The target is a DUF3906 domain-containing protein from Caldalkalibacillus.

Target sequence: MKMSADFYLYRLELTVNGQPVEVVVAARSHEQAFAIAEVEVEKSCLQLPQIEEMAIVEKKRIGRGSGFVVTGRL

Starting antibody Fv, numbered sequentially along each chain: VH: EVQLLESGPELVRLGASVKVSCKASGYTYKFYISYWVKQSHGKSLEWIGYIESTNGETSYNQKFKGKATLTVDKSSSTAFMHLNSLTSEDSAVYYCARSVITRELPSAMEYWGQGTSVTVSS VL: DIVMTQAAPSVPVTPGESVSISCRSSKSLLGRYGNTFLYWFLQRPGQSPQLLIYRVSNRLSGVPDRFSGSGSGTAFTLRISKVEAEDVGVYYCMQSLEDPYTFGGGTKLDVK

Here is the predicted structure of the unmutated complex.
């Protein structure tokens, strides 16, 4: 696994305290994306959360600009 | 569970091309990495490269650059490998493999197709 | 390219005995975040390879606990305790630290 010189935008699906959660992070690798997502979820909770599953479900180069639709159907 | 089905055996002539397909069935994530692996008769496994499903990004083993081209059809969850300018050295079984990328199993090649035998005849 | 070496091309074994299969890499497989990118696959006769062990020592779901992996840096071992007849096949180590991913030459487990 190599770390890219470029940043990617990642959308992750997690299970946090038994509930589905989505997290979007900017990172240079899959490993970094997971690490950042764990930190951001922990920062958003009053107590240390139980993160049971975490998966990358979308990935794009940030490049000239990138984004995802999060939740719902348009 | 994900199951990968490759296209059937190919008997092809020297200098021709072949395109092997790898279709997934069962539930899968939108983002996956599709890998291709060569196994010549009685020999070890050689990694050809991968393609990332949603963004089309590839990485090739330098040995196979110019020989193999990887593509994906996202709507059918099907990956393809195109081999050009076939020689006897290209006769082998070709496997597709796939990963979903989780914290637990990144780049693990946890799903494999049944293999596609390609035989190059003179 | 990282060279993966399995020094023993085959190992005979009697059912119920234990066996170890060795793998060495030409450089450390330790990544930047503390993971070691070493994997073990089994290819049974006439079948596709199947993942057994990921990141040195983690069994894939459904793999019996008689399979265990160990090692660090450049030296790794797959141990199979109480070998069963169904364990016959070729065992490959693989690294995914760097592109291209590379496999060892394989070790055939010949179960009598």

All structures and outcomes here are computed predictions, untested by experiment.

## Candidate 1

If the starting design acquires heavy-chain S107->A and light-chain Y33->V, which way does predicted binding move?

Result: Sharply downward, so the start remains the running best. Originally, S107 meets target M1 and Y33 lies against target M3, E31 and Q32. The smaller side chains may leave these uncovered, but no reliable complex emerges to show it.

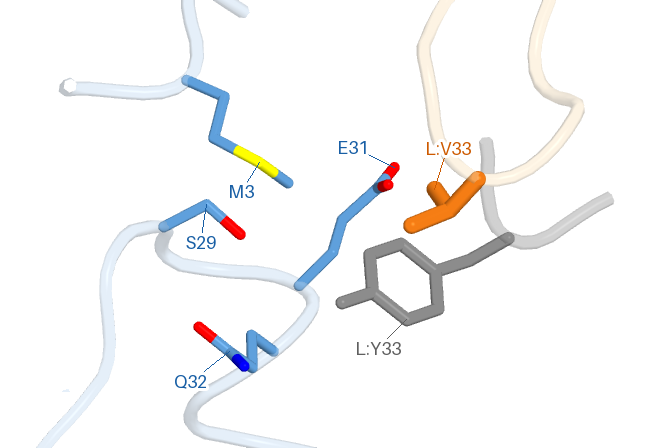
Light-chain Y33->V near target M3, E31 and Q32, with the old side chain gray, the new orange and the target blue. The close-ups each come from a single predicted structure, whose polar contacts are dashed; the text goes by what most predictions agree on, which may be fewer bonds.

## Candidate 2

Would heavy-chain Y29->F and T102->Y make the binder better?

Result: Probably not; it looks worse, and both are dropped. Y29 rests against target A55 and V57, whereas phenylalanine, lacking the hydroxyl, finds no lasting contact. The bulkier Y102 reaches only target A55, as threonine does.

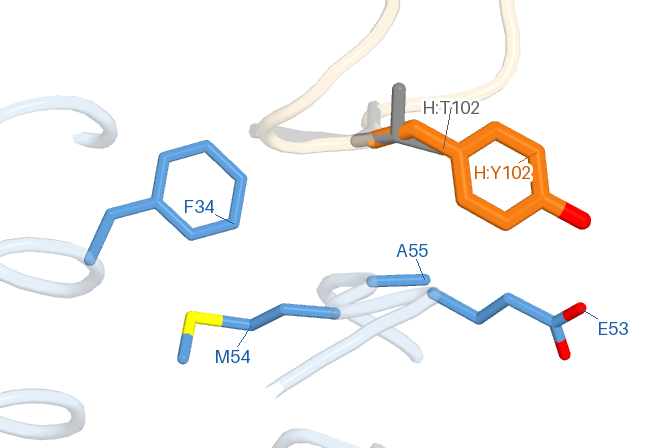
Heavy-chain T102->Y near target F34, M54 and A55.

## Candidate 3

Are light-chain F37->L and D99->M predicted to hurt binding?

Result: Yes, badly, and neither is kept. F37's ring covers target M1 and E31, and D99 forms a salt bridge with target K2. Both replacements disengage. The binder also shifts, breaking the salt bridge from heavy-chain E57 to target R61, which suggests these light-chain contacts help position it.

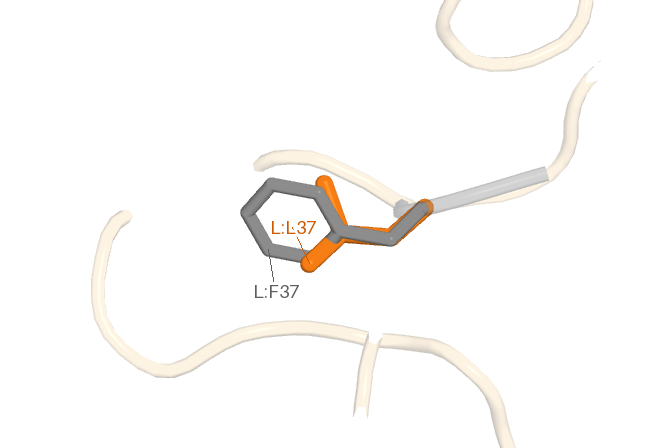
Light-chain F37->L, with the old binder laid onto the new pose and no target residue near enough to draw.

## Candidate 4

Might heavy-chain F31->V with E52->W be expected to bind more poorly?

Result: Yes, far poorer binding is expected, and the running best stands. F31 spans target I56, V57 and K59, while E52 pairs with K59's positive charge. Valine offers less surface and tryptophan no charge, plausible reasons why no dependable pose appears.

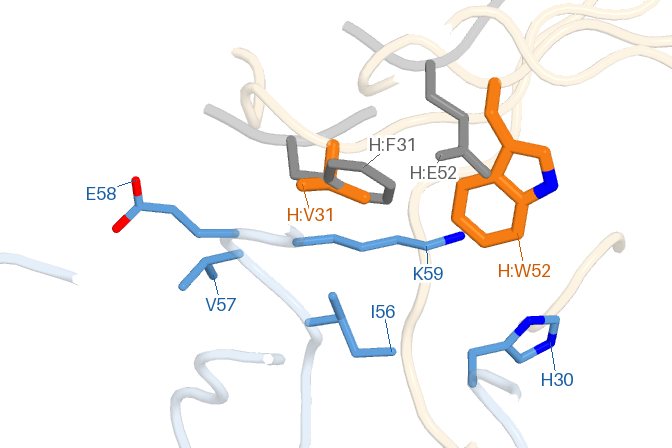
Heavy-chain F31->V and E52->W near target H30, I56, V57 and K59.

## Candidate 5

Is predicted binding preserved, improved or reduced following heavy-chain Y29->L and S107->V?

Result: Reduced, so both are discarded. Leucine only grazes target A55 and V57, while V107 keeps serine's contact with target M1. As in candidate 2, tyrosine's replacement engages this strand less well, though neither candidate isolates it.

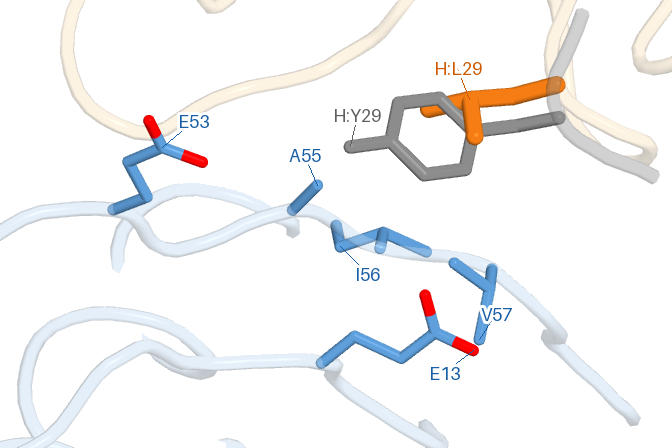
Heavy-chain Y29->L near target A55, I56 and V57.

## Candidate 6

Suppose the running best takes heavy-chain T102->I and light-chain D99->E: where does predicted binding go?

Result: Downward, and neither stays. I102 meets target A55 just as threonine does. E99 retains the negative charge yet loses the salt bridge to target K2, so side-chain length may matter here.

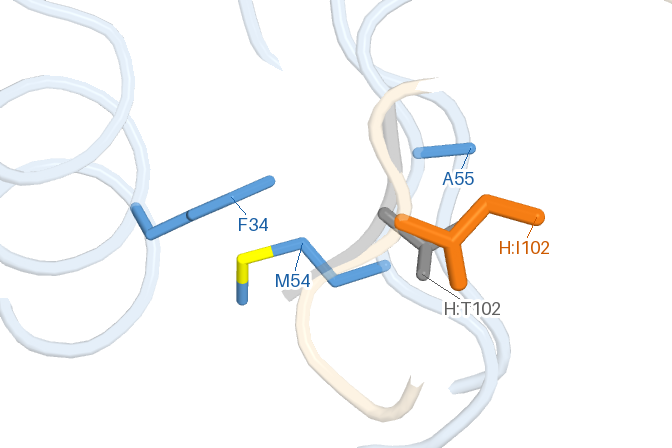
Heavy-chain T102->I near target F34, M54 and A55.

## Candidate 7

Would heavy-chain I101->V and P106->Y improve the binder?

Result: Probably, yes, and this becomes the running best. In CDR-H3, P106 merely brushes target M1, but tyrosine spreads across target M1, H30, E31 and F34. V101 gives up F34 while keeping H30 and the backbone hydrogen bond with target I56. The broad ring plausibly fills space against the target's helix, although valine may contribute too.

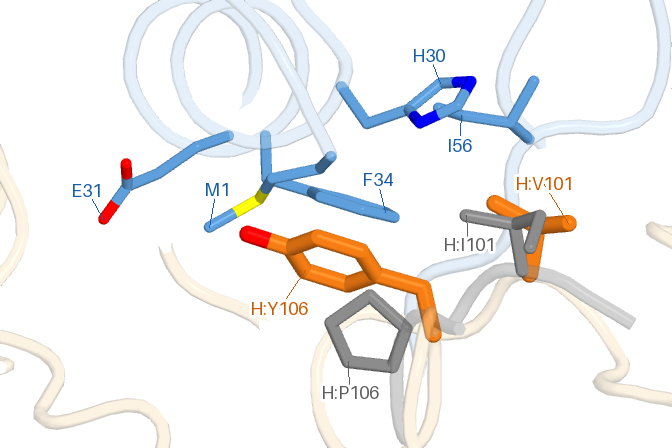
Heavy-chain I101->V and P106->Y near target M1, H30, E31, F34 and I56.

## Candidate 8

Before ordering heavy-chain Y50->F and Y106->W, should we expect binding to suffer?

Result: No, the prediction is essentially neutral, and neither is adopted. Position 50 trades a faint touch on target K2 for contact with target M1. W106 covers the same target residues as tyrosine, suggesting that either large ring suits this site.

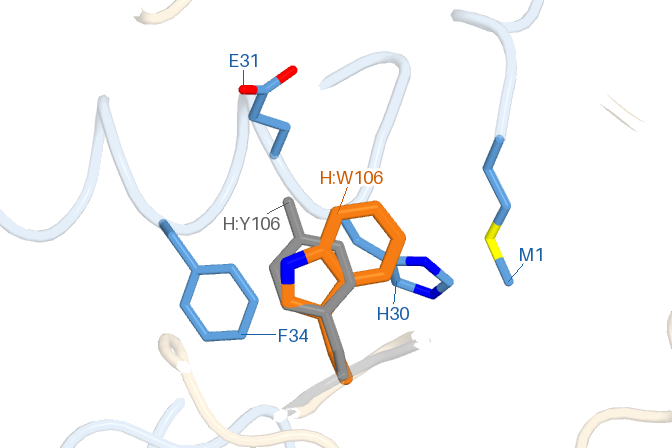
Heavy-chain Y106->W near target M1, H30, E31 and F34.

## Candidate 9

Might heavy-chain E57->D with light-chain R32->S be expected to weaken binding?

Result: No; predicted binding is similar, and the running best is unchanged. The shorter D57 loses contact with target Y8 but keeps the salt bridge to target R61, so charge may matter more than reach. Arginine and serine at 32 both only skim the target.

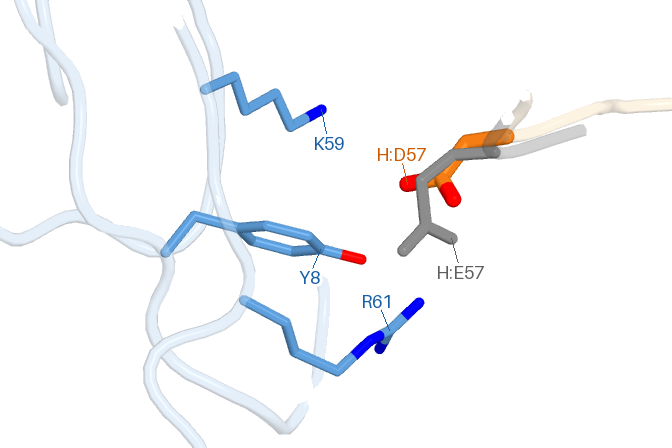
Heavy-chain E57->D near target Y8, K59 and R61.

## Candidate 10

Do heavy-chain F31->Y and light-chain Y101->F preserve, improve or reduce predicted binding?

Result: They improve it, and both carry forward. Y31 retains the ring's contacts with target I56, V57 and K59 and adds a hydrogen bond to target H30, which heavy-chain E52 releases. F101 loses its hydrogen bond to target M1's backbone but stays against that residue. A hydroxyl may be more useful at 31 than at 101.

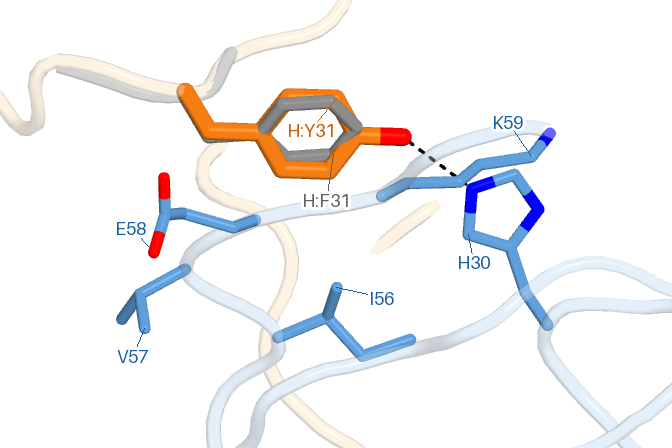
Heavy-chain F31->Y near target H30, I56, V57 and K59.

## Candidate 11

With heavy-chain T54->I and light-chain G31->S, which direction would binding take?

Result: Upward, most likely, making this the running best. Unlike glycine, S31 has a hydroxyl to donate a hydrogen bond to target E31. I54 lightly touches target V57 and K59, where threonine makes no lasting contact. Heavy-chain E52 also regains its bond to target H30, so the credit could be shared.

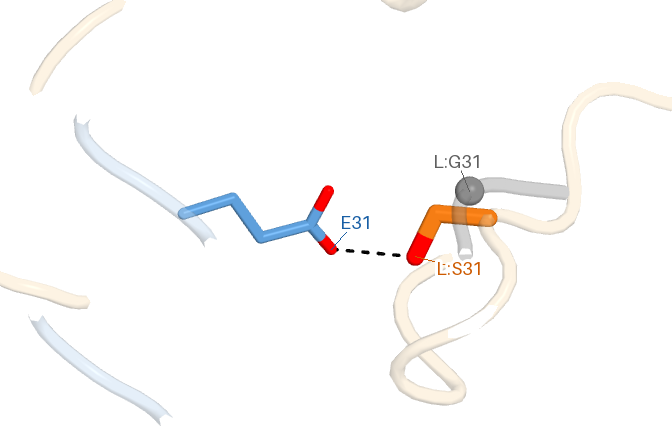
Light-chain G31->S beside target E31.

## Candidate 12

Would heavy-chain V101->I and light-chain S31->D make a better binder?

Result: Probably not; it looks far worse and is set aside. I101 keeps target I56 and adds contact with target H30. D31 loses serine's hydrogen bond to target E31, and light-chain N35 and F37 also let go of that glutamate. Repulsion between the two acids is a likely contributor.

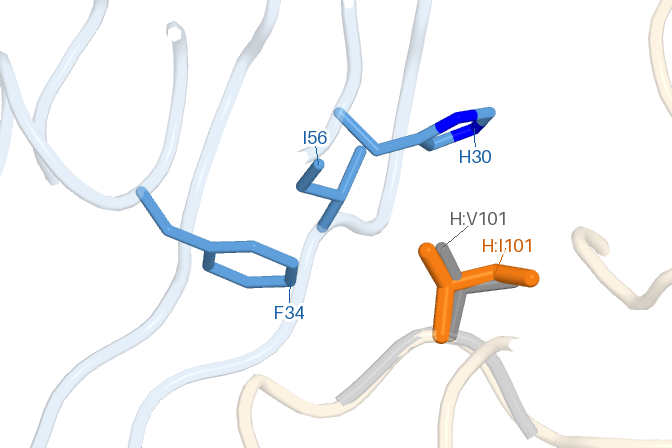
Heavy-chain V101->I near target H30, F34 and I56.

## Candidate 13

Do heavy-chain N55->T and light-chain F101->M harm predicted binding?

Result: Yes, it suffers, and neither is retained. T55 sits closer against target K59 than asparagine does, but M101 scarcely reaches target M1, which also loses heavy-chain I33 and its backbone bond with light-chain L97. A rigid ring may enclose M1 better than a flexible side chain.

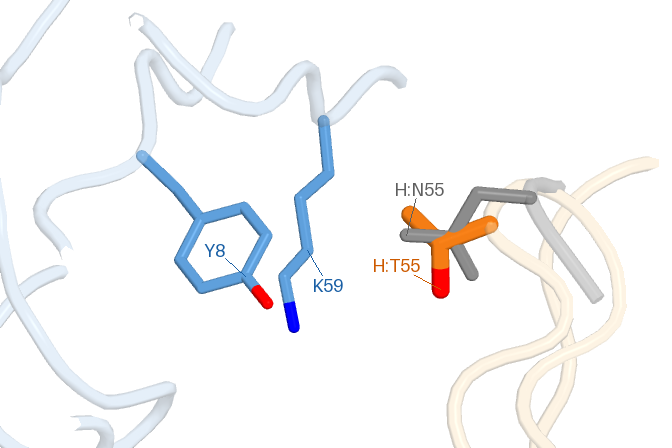
Heavy-chain N55->T near target Y8 and K59.

## Candidate 14

Should light-chain S31->D with N35->Q be expected to bind more poorly?

Result: Yes, poorer binding is expected, so the running best holds. S31 and N35 both hydrogen-bond to target E31; neither aspartate nor the longer glutamine does. Light-chain F37 again loses E31, strengthening the suspicion that an acid at 31 disturbs this site.

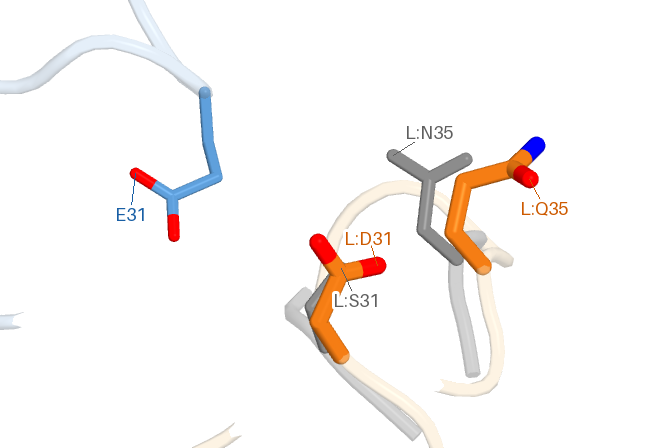
Light-chain S31->D and N35->Q beside target E31.

## Candidate 15

Is predicted binding preserved, improved or reduced after heavy-chain Y31->F and light-chain F37->Y?

Result: Reduced, and both are left behind. F31 keeps its contacts along the target's strand but cannot hydrogen-bond to target H30. Y37 adds a hydrogen bond to target E31, without a net benefit. Together with candidate 10, this points toward tyrosine at heavy-chain 31.

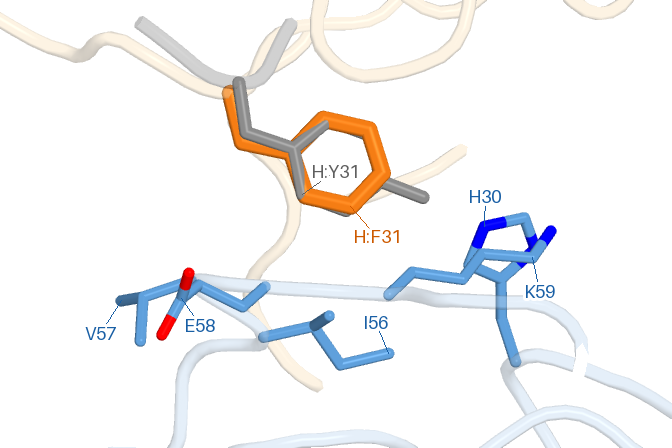
Heavy-chain Y31->F near target H30, I56, V57 and K59.

## Candidate 16

If the running best acquires heavy-chain Y106->P and light-chain Y33->I, where would binding move?

Result: Steeply downward, most likely, so neither is kept. Y106 covers target M1, H30, E31 and F34, and Y33 covers target E31, Q32 and A35. Without these rings, no trustworthy pose forms. The start docks with P106, and candidate 1 also loses its pose, so Y33 may be especially important.

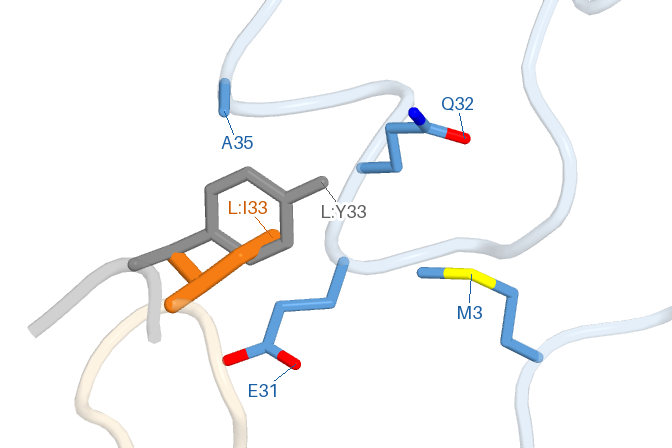
Light-chain Y33->I near target E31, Q32 and A35.

## The final design

Candidate 11 is the overall best, with a confidently modelled interface and far better predicted binding than the start. It carries heavy-chain F31->Y, T54->I, I101->V and P106->Y, plus light-chain G31->S and Y101->F.

Final sequence: VH: EVQLLESGPELVRLGASVKVSCKASGYTYKYYISYWVKQSHGKSLEWIGYIESINGETSYNQKFKGKATLTVDKSSSTAFMHLNSLTSEDSAVYYCARSVVTRELYSAMEYWGQGTSVTVSS VL: DIVMTQAAPSVPVTPGESVSISCRSSKSLLSRYGNTFLYWFLQRPGQSPQLLIYRVSNRLSGVPDRFSGSGSGTAFTLRISKVEAEDVGVYYCMQSLEDPFTFGGGTKLDVK

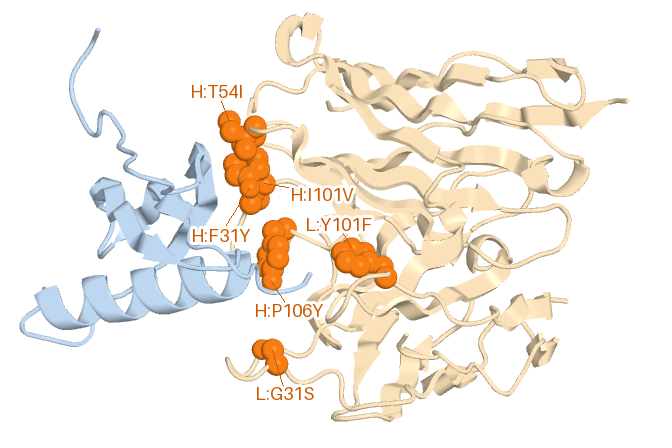
The final complex, with the target pale blue, the binder pale orange and side chains differing from the start as orange spheres.

## What this target wants

The predictions favor aromatic cover for the target's M1 and its helix from H30 to A35: tyrosine or tryptophan at heavy-chain 106, tyrosine at light-chain 33, and phenylalanine at light-chain 37 and 101. Around target E31, they favor the small, neutral hydrogen-bond donors light-chain S31 and N35. Light-chain S96 and L97 hold target M1's backbone, with D99 beside target K2.

Along the target's strand, they favor heavy-chain Y31, which also bonds to target H30, and backbone pairing from heavy-chain V101 and R103 to target I56 and M54. Charges are complementary: heavy-chain E52 faces target K59, an acid at heavy-chain 57 faces target R61, and heavy-chain R103, never varied, faces target E38.

Since every change comes paired, individual preferences remain inferences. The predictions argue against placing an acid beside target E31, swapping interface rings for aliphatic side chains, and replacing heavy-chain Y29 or light-chain D99.